# Tuning a minibinder against an Immunity protein 63 domain

A tyrosine on a loop near the target's C-terminus marks one edge of this site, which extends across helices and strands carrying both hydrophobic and charged side chains. The target is an Immunity protein 63 domain-containing protein, and the binder is a 63-residue miniprotein. All structures and binding effects here are computed, not measured.

Target sequence: MNRYLQVFIEVFSSIIYKYKFEVKSIDDVTILLSKKDFQLEFVMWRETTDIFYNIIISKTKIEKFSISNFIISNMNEQDRNIGVTIDSNDTPFQRNIRALKYFSNLFSRSFSGMLEGDKKWLEDYKNSPYFEEPRIIDR

Starting binder: NPPLTFAQKDARALRIAKEIRAEFAREAAEDDEESDDDRALRSHRVLQARLIDLYMGPPQPAD

The predicted pose of the binder on its target:
Amino acid sequence: MNRYLQVFIEVFSSIIYKYKFEVKSIDDVTILLSKKDFQLEFVMWRETTDIFYNIIISKTKIEKFSISNFIISNMNEQDRNIGVTIDSNDTPFQRNIRALKYFSNLFSRSFSGMLEGDKKWLEDYKNSPYFEEPRIIDR
Amino acid sequence: NPPLTFAQKDARALRIAKEIRAEFAREAAEDDEESDDDRALRSHRVLQARLIDLYMGPPQPAD
Repeated sequence: MNRYLQVFIEVFSSIIYKYKFEVKSIDDVTILLSKKDFQLEFVMWRETTDIFYNIIISKTKIEKFSISNFIISNMNEQDRNIGVTIDSNDTPFQRNIRALKYFSNLFSRSFSGMLEGDKKWLEDYKNSPYFEEPRIIDR
Repeated sequence: NPPLTFAQKDARALRIAKEIRAEFAREAAEDDEESDDDRALRSHRVLQARLIDLYMGPPQPAD
């Protein structure tokens, strides 16, 4: 059972409803927000949440982009203004929940094009210091 | 010490990313048995931990 699933659904509820994502927990650490053409994959591992943007290439292939560091580094001042109290004594679990709240706000405010399936962000991503070569995954 | 400004956070993030990239490139060129895919994932997570602390963690003092 993914221990973040209920908090994830609560935190991402507006995104899930507005953009018509299907939500699946595929194992103890992975949650998918899926549409026909792409997925957002969240892997909660220890003190980090790896975020992948999976573009559906064909029935058998996806192109997987590691986007966490790109989107974190593009937070602006308003993206951070979410009313969350930062406590240096927070446990790793509390820090991960706080990160999920920041990610939800960040996607909604600054990366709504990703949520709509618009691929314009790819050019910015490829030119960023945080670009990583995508993986082609056979399925 | 006053908290880092946005510009200072961005500059620190780029310095950290450059340092981590150089370290992992050296590992790949020398004698590490780790696959390229596994090394990239580990590098990504090391950088992310630093960026989360910088952008989402408690205020950090300027240098």

The binder's first helix touches target N76, E77, R80 and P129. Its second runs past target W45, N69, I72 and Y130, the tyrosine in question. Each step mutates the parent, meaning the best design so far.

## Step 1: M56F

Once M56F is made, the predicted interaction weakens. At the end of the second helix, methionine reaches target I72, M75, A99, Y102 and F103. Phenylalanine keeps only M75 and Y102 of these, though it adds a backbone hydrogen bond to target I86. The rigid ring probably cannot follow the pocket as a flexible chain does, and M56 stays.

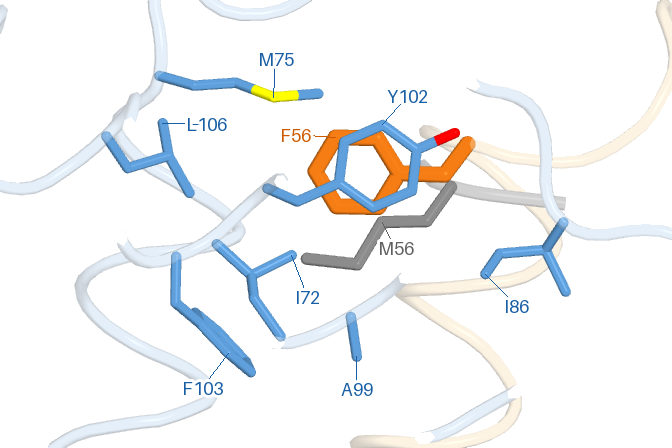
M56F beside target I72, M75, Y102 and F103, with the old side chain gray, the new one orange and target residues blue. The close-ups each come from a single predicted structure, whose polar contacts are dashed; only those that persist from model to model count as bonds in the text.

## Step 2: L51Y

The predicted binding change for L51Y is a large decrease. Leucine on the second helix rests against target N69 and Y130, whereas the tyrosine variant cannot be placed reliably. Crowding is a plausible cause, and the parent stands.

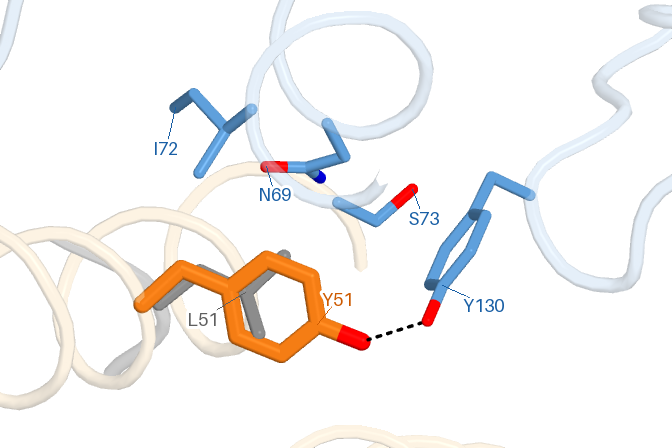
L51Y with target N69, I72, S73 and Y130.

## Step 3: R21N

R21N gives a worse predicted binder. From the first helix, arginine hydrogen-bonds to the backbone of target P129. Asparagine makes no lasting contact, presumably because it is too short, so R21 stays.

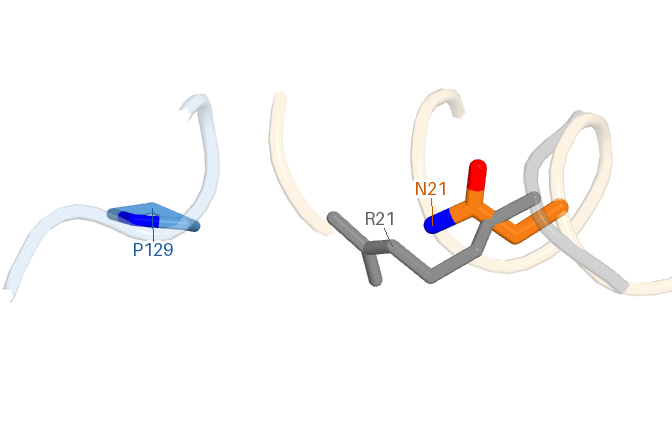
R21N with target P129.

## Step 4: A13G

With A13G in place, predicted binding is about the same. This first-helix alanine only grazes target Y130, while glycine's backbone hydrogen-bonds to it. Glycine's poor helix propensity may offset that bond, and the mutation is not kept.

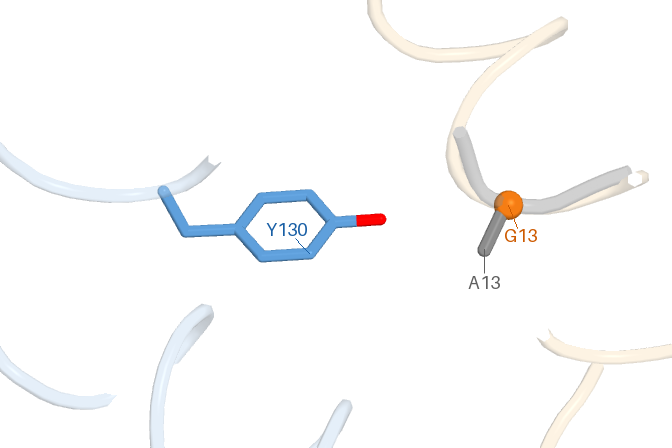
A13G with target Y130.

## Step 5: A17Y and R45F

For A17Y with R45F, predicted binding drops sharply. In the parent, first-helix A17 brushes target Y130, and second-helix R45 lies against target W45 while forming a salt bridge with D50. Phenylalanine cannot make that bridge, but the variant has no dependable bound structure, and either ring could be responsible. Both are dropped.

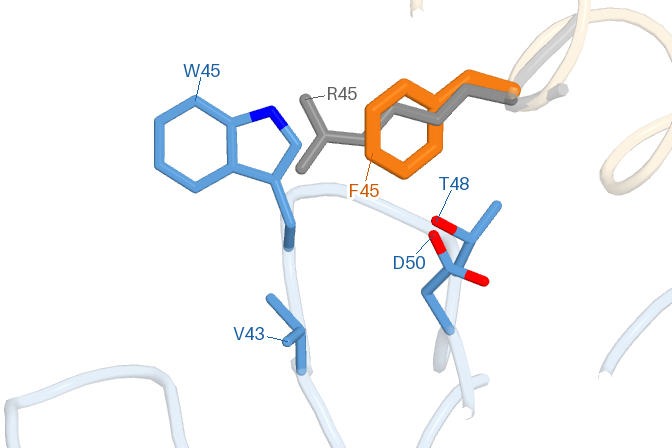
R45F with target V43, W45, T48 and D50.

## Step 6: A49R

A49R makes a better predicted binder. Alanine on the second helix hardly reaches target T48, but arginine extends to target E47 and forms a salt bridge. That pairing apparently outweighs the nearby positive charge of target R95. Binder M56 also gains packing and a backbone hydrogen bond with target I86, as binder P58 lets go of it. This becomes the parent.

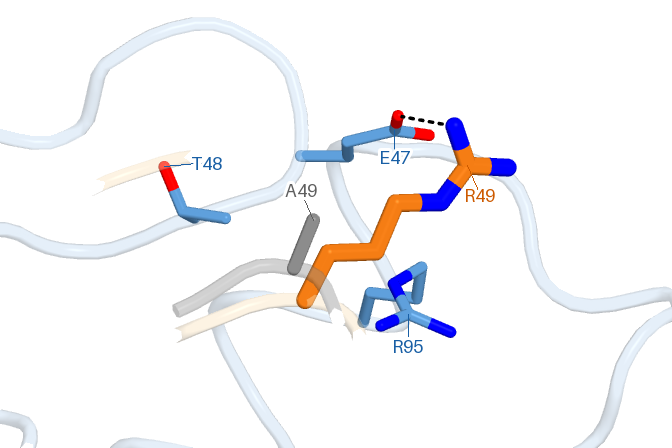
A49R with target E47, T48 and R95.

## Step 7: M56F

Once M56F is made in the new parent, the predicted interaction is badly undermined. Methionine here contacts target M75, I86, A99, Y102 and F103, while the phenylalanine variant finds no trustworthy placement. Poor ring fit is again plausible, though the contacts do not explain the larger penalty. M56 stays.

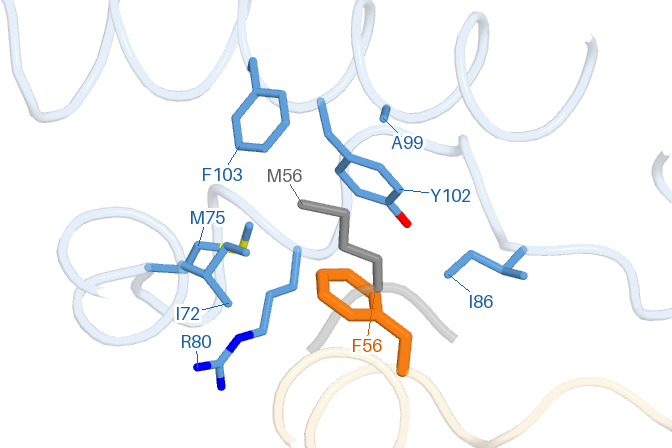
M56F with target M75, I86, A99, Y102 and F103.

## Step 8: M56V

The predicted effect of M56V is a decrease in binding. Valine holds on to target M75, I86 and Y102 but misses A99 and F103, and binder G57 loses its backbone hydrogen bond to target R80. Hydrophobicity without reach seems insufficient, so the parent is unchanged.

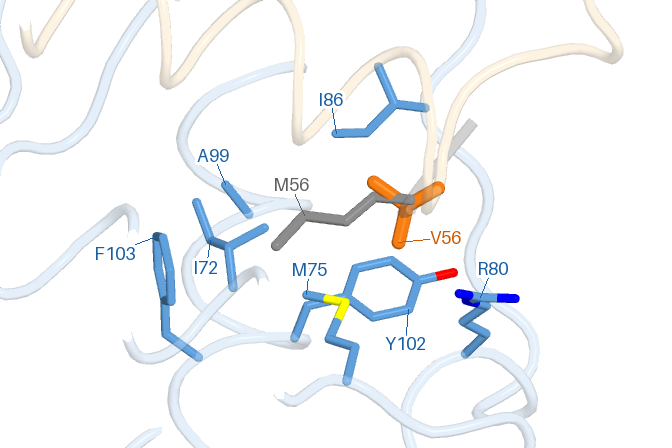
M56V with target M75, I86, A99, Y102 and F103.

## Step 9: A17L and Q48S

A17L plus Q48S yields a better predicted binder. Leucine turns a glancing touch on target Y130 into packing against both P129 and Y130, a natural fit for a hydrophobic side chain. On the second helix, serine gives up glutamine's contact with target I72 and hydrogen bond to the T49 backbone, but keeps T48 and hydrogen-bonds to N69. Either change could supply the gain, and both go into the new parent.

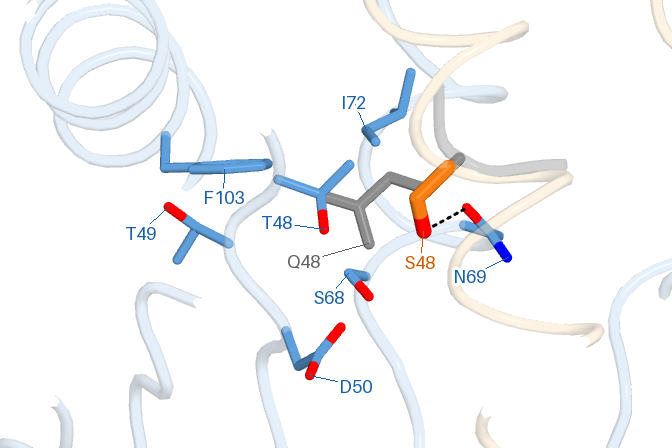
Q48S with target T48, T49, N69 and I72.

## Step 10: I52M and Y55R

Once I52M and Y55R are made, the modelled interaction is much weaker. Both second-helix positions keep their partners: target T48 and I72 for position 52, and I72, S73 and M75 for position 55. Arginine even adds hydrogen bonds to the S73 and M75 backbone, but binder M56 loses target I86. That loss, or putting a charge on a largely hydrophobic patch, may be the cost. Neither mutation is kept.

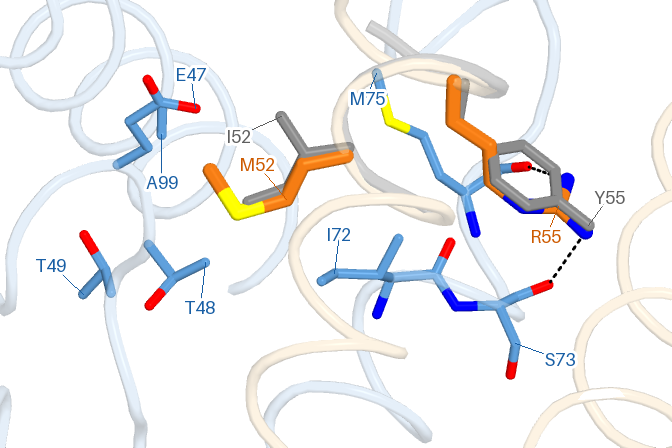
Y55R and I52M with target T48, I72, S73 and M75.

## Step 11: L41S and L51F

The predicted change for L41S with L51F is a steep fall in binding. Second-helix L41 only skims target D50, while L51 sits against target N69 and Y130. The variant has no reliable bound arrangement. This echoes L51Y and suggests that a ring is too bulky at 51, although serine may contribute. The parent stands.

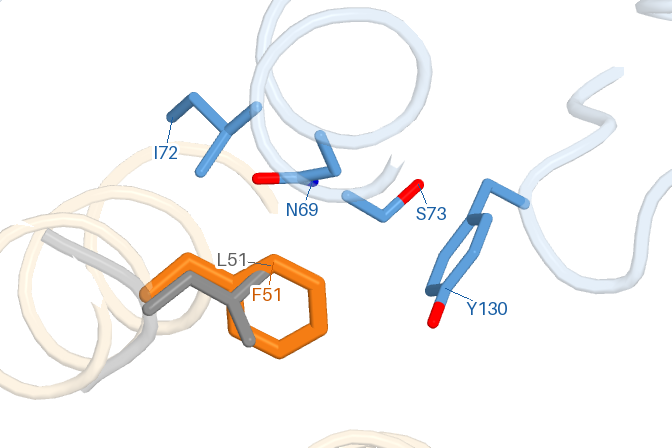
L51F with target N69, I72, S73 and Y130.

## Step 12: F6H and R45I

F6H plus R45I gives a far worse predicted binder. On the first helix, phenylalanine covers target M75, N76, E77 and R80, whereas the smaller, more polar histidine only grazes that area. Isoleucine keeps target W45 but forfeits the D50 salt bridge. Both losses could matter, and both mutations are discarded.

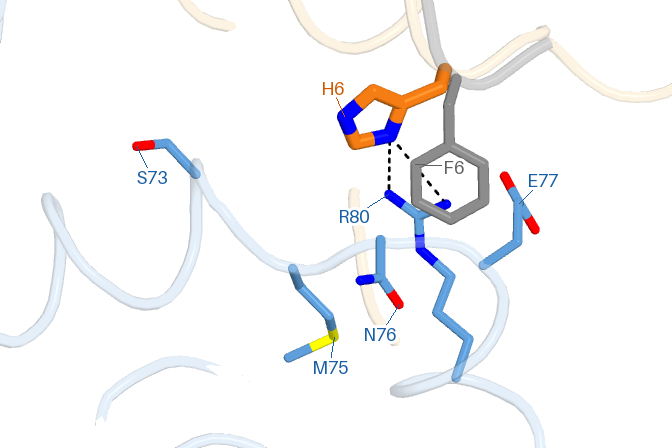
F6H with target M75, N76, E77 and R80.

## Step 13: M56F

With M56F added to the current parent, the predicted interaction weakens. The ring keeps target M75, Y102 and the backbone bond to I86, but loses packing on I86, A99 and F103. As in step 1, a bigger side chain touches less of the pocket, and M56 stays.

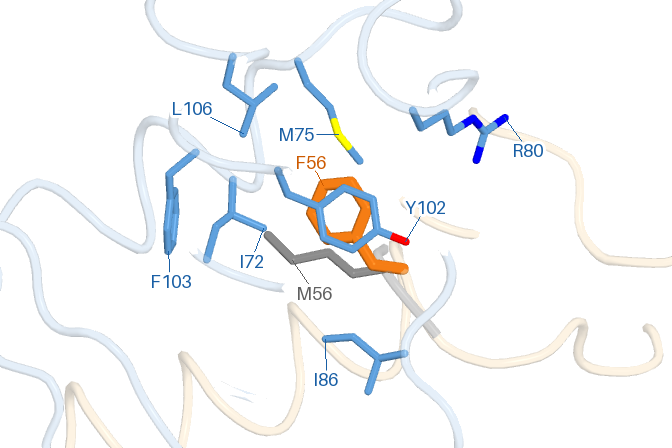
M56F with target M75, I86, Y102 and F103.

## Step 14: R45K and G57K

For R45K with G57K, computed binding falls a long way. Lysine at 45 preserves the salt bridge to target D50 but loses W45, perhaps for lack of arginine's flat guanidinium group. In the loop after the second helix, lysine at 57 loses glycine's backbone bond to target R80 and brings positive charge near target R95. Their effects cannot be separated, and neither is kept.

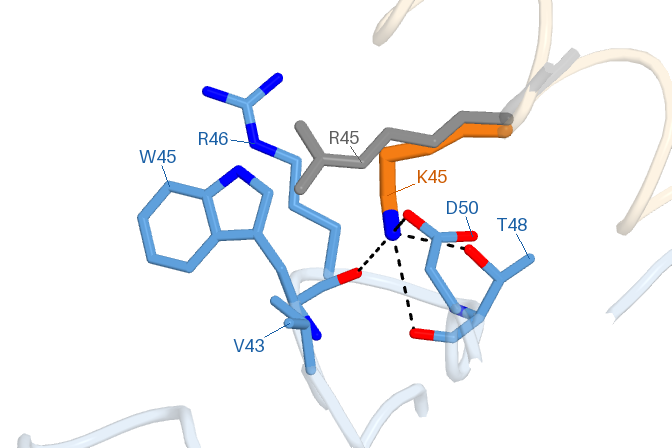
R45K with target V43, W45, T48 and D50.

## Step 15: M56V

M56V makes a worse predicted binder in this parent. Valine again falls short of target A99 and F103, and binder Y55 and G57 both lose backbone bonds to target R80. The shorter side chain may seat the helix end differently. M56 stays.

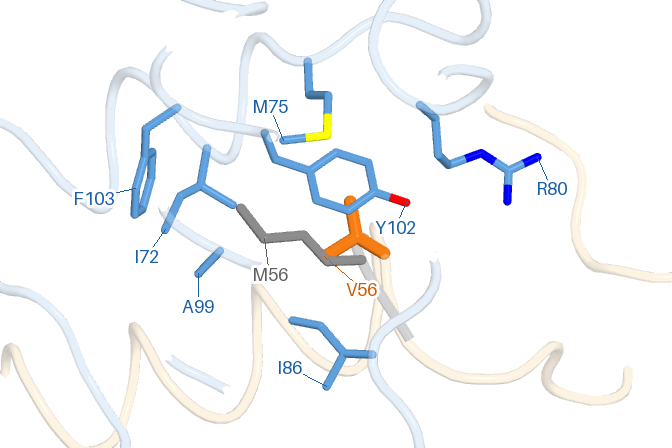
M56V with target M75, R80, A99 and F103.

## Step 16: L47R

Once L47R is made, the predicted interaction is greatly weakened. This second-helix leucine packs against target N69 and Y130, and arginine trades both for a salt bridge to target E132. Binder H44 also loses hydrogen bonds to target S68 and N69. The charge pair seems poor compensation, so L47 stays.

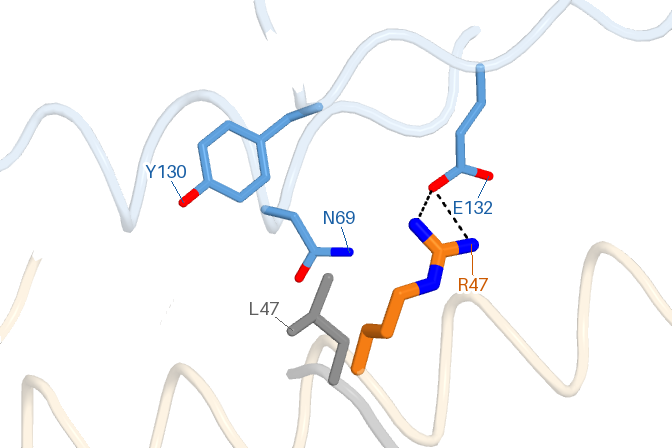
L47R with target N69, Y130 and E132.

## Step 17: K9M

The predicted binding change for K9M is an increase. Lysine on the first helix holds a positive charge close to target R80, while neutral methionine only brushes it. Relief of repulsion is the likely benefit, and binder L14 also gains contact with target Y130. This becomes the parent.

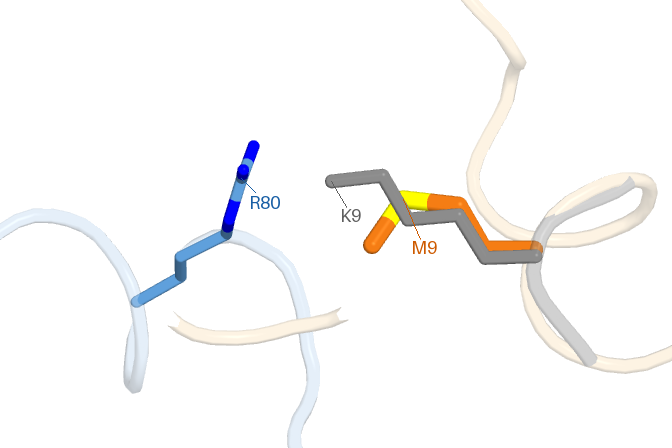
K9M with target R80.

## Step 18: I52L

I52L gives a worse predicted binder. Leucine keeps target I72 and adds T48, but binder M56 loses its packing and backbone bond with target I86. The same loss accompanied I52M in step 10, hinting that isoleucine's shape helps position the helix end. I52 stays.

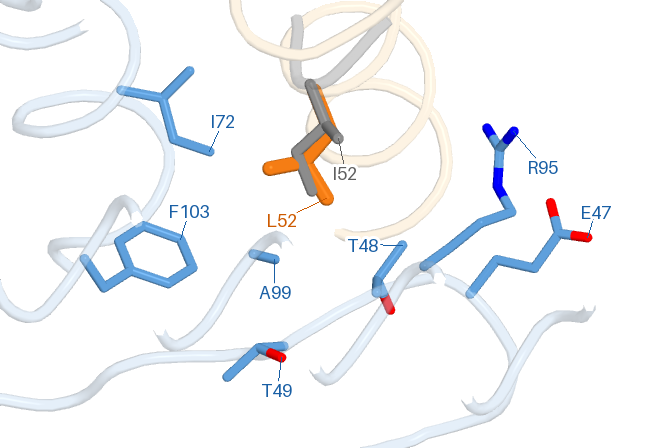
I52L with target T48, I72, A99 and F103.

## Step 19: H44R and L51I

Once H44R and L51I are made, the predicted interaction weakens. Second-helix H44 hydrogen-bonds to target S66, N69 and E132. Arginine keeps S66, touches target F52 and forms a salt bridge with E132, but abandons N69. Isoleucine at 51 keeps N69 and adds target I72. Meanwhile, binder R45 loses its bridge to target D50, and binder L47 loses target Y130. Either mutation could cause this disruption, and neither is kept.

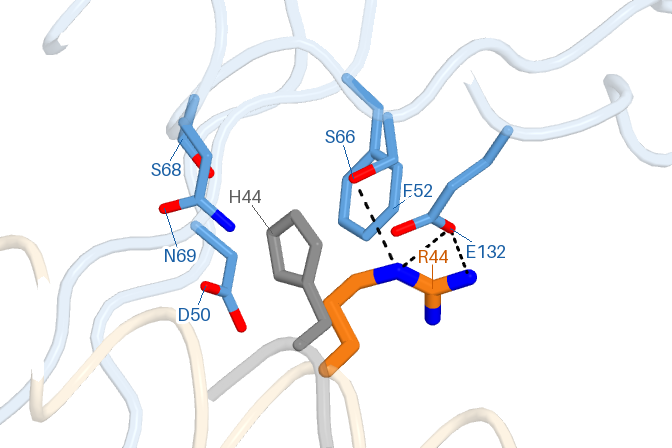
H44R with target F52, S66, N69 and E132.

## What the predictions favor

The best design is the step 17 parent, carrying K9M, A17L, Q48S and A49R. It is predicted to bind far better than the starting design, with a confidently modelled interface.

Final binder: NPPLTFAQMDARALRILKEIRAEFAREAAEDDEESDDDRALRSHRVLSRRLIDLYMGPPQPAD

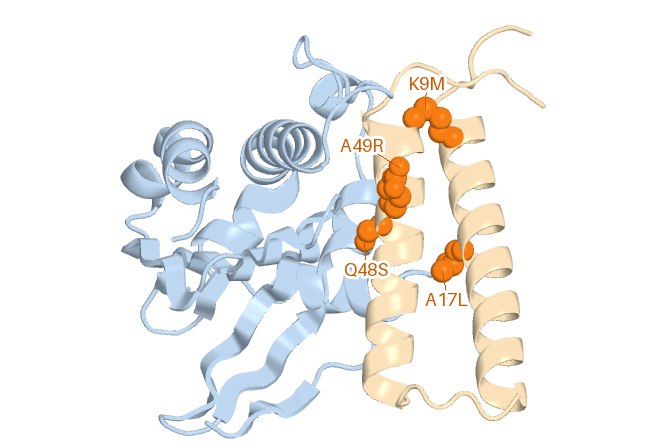
The final complex, with the target pale blue, the binder pale orange and side chains that differ from the start as orange spheres.

The predictions favor a long, flexible hydrophobic side chain at binder position 56, where methionine reaches target A99 and F103 and neither phenylalanine nor valine does. Isoleucine is preferred over leucine at 52, against target I72. Leucines at binder 14, 17, 47 and 51 cover target P129, Y130 and N69.

Among polar contacts, the models favor arginine at binder 21 for the target P129 backbone and at 49 for target E47. They also support R45 against target W45 and D50, H44 and S48 around target N69, F6 and Y55 near target M75 and R80, and G57 in the loop, although these positions were only changed in pairs, as was 17.

The things to avoid are aromatic rings at binder 51 and 56, positive charge at 9 beside target R80, and trading the packing at 47 for a salt bridge. On this target, predicted gains from a new contact seem to depend on leaving the neighboring packing and hydrogen bonds largely intact.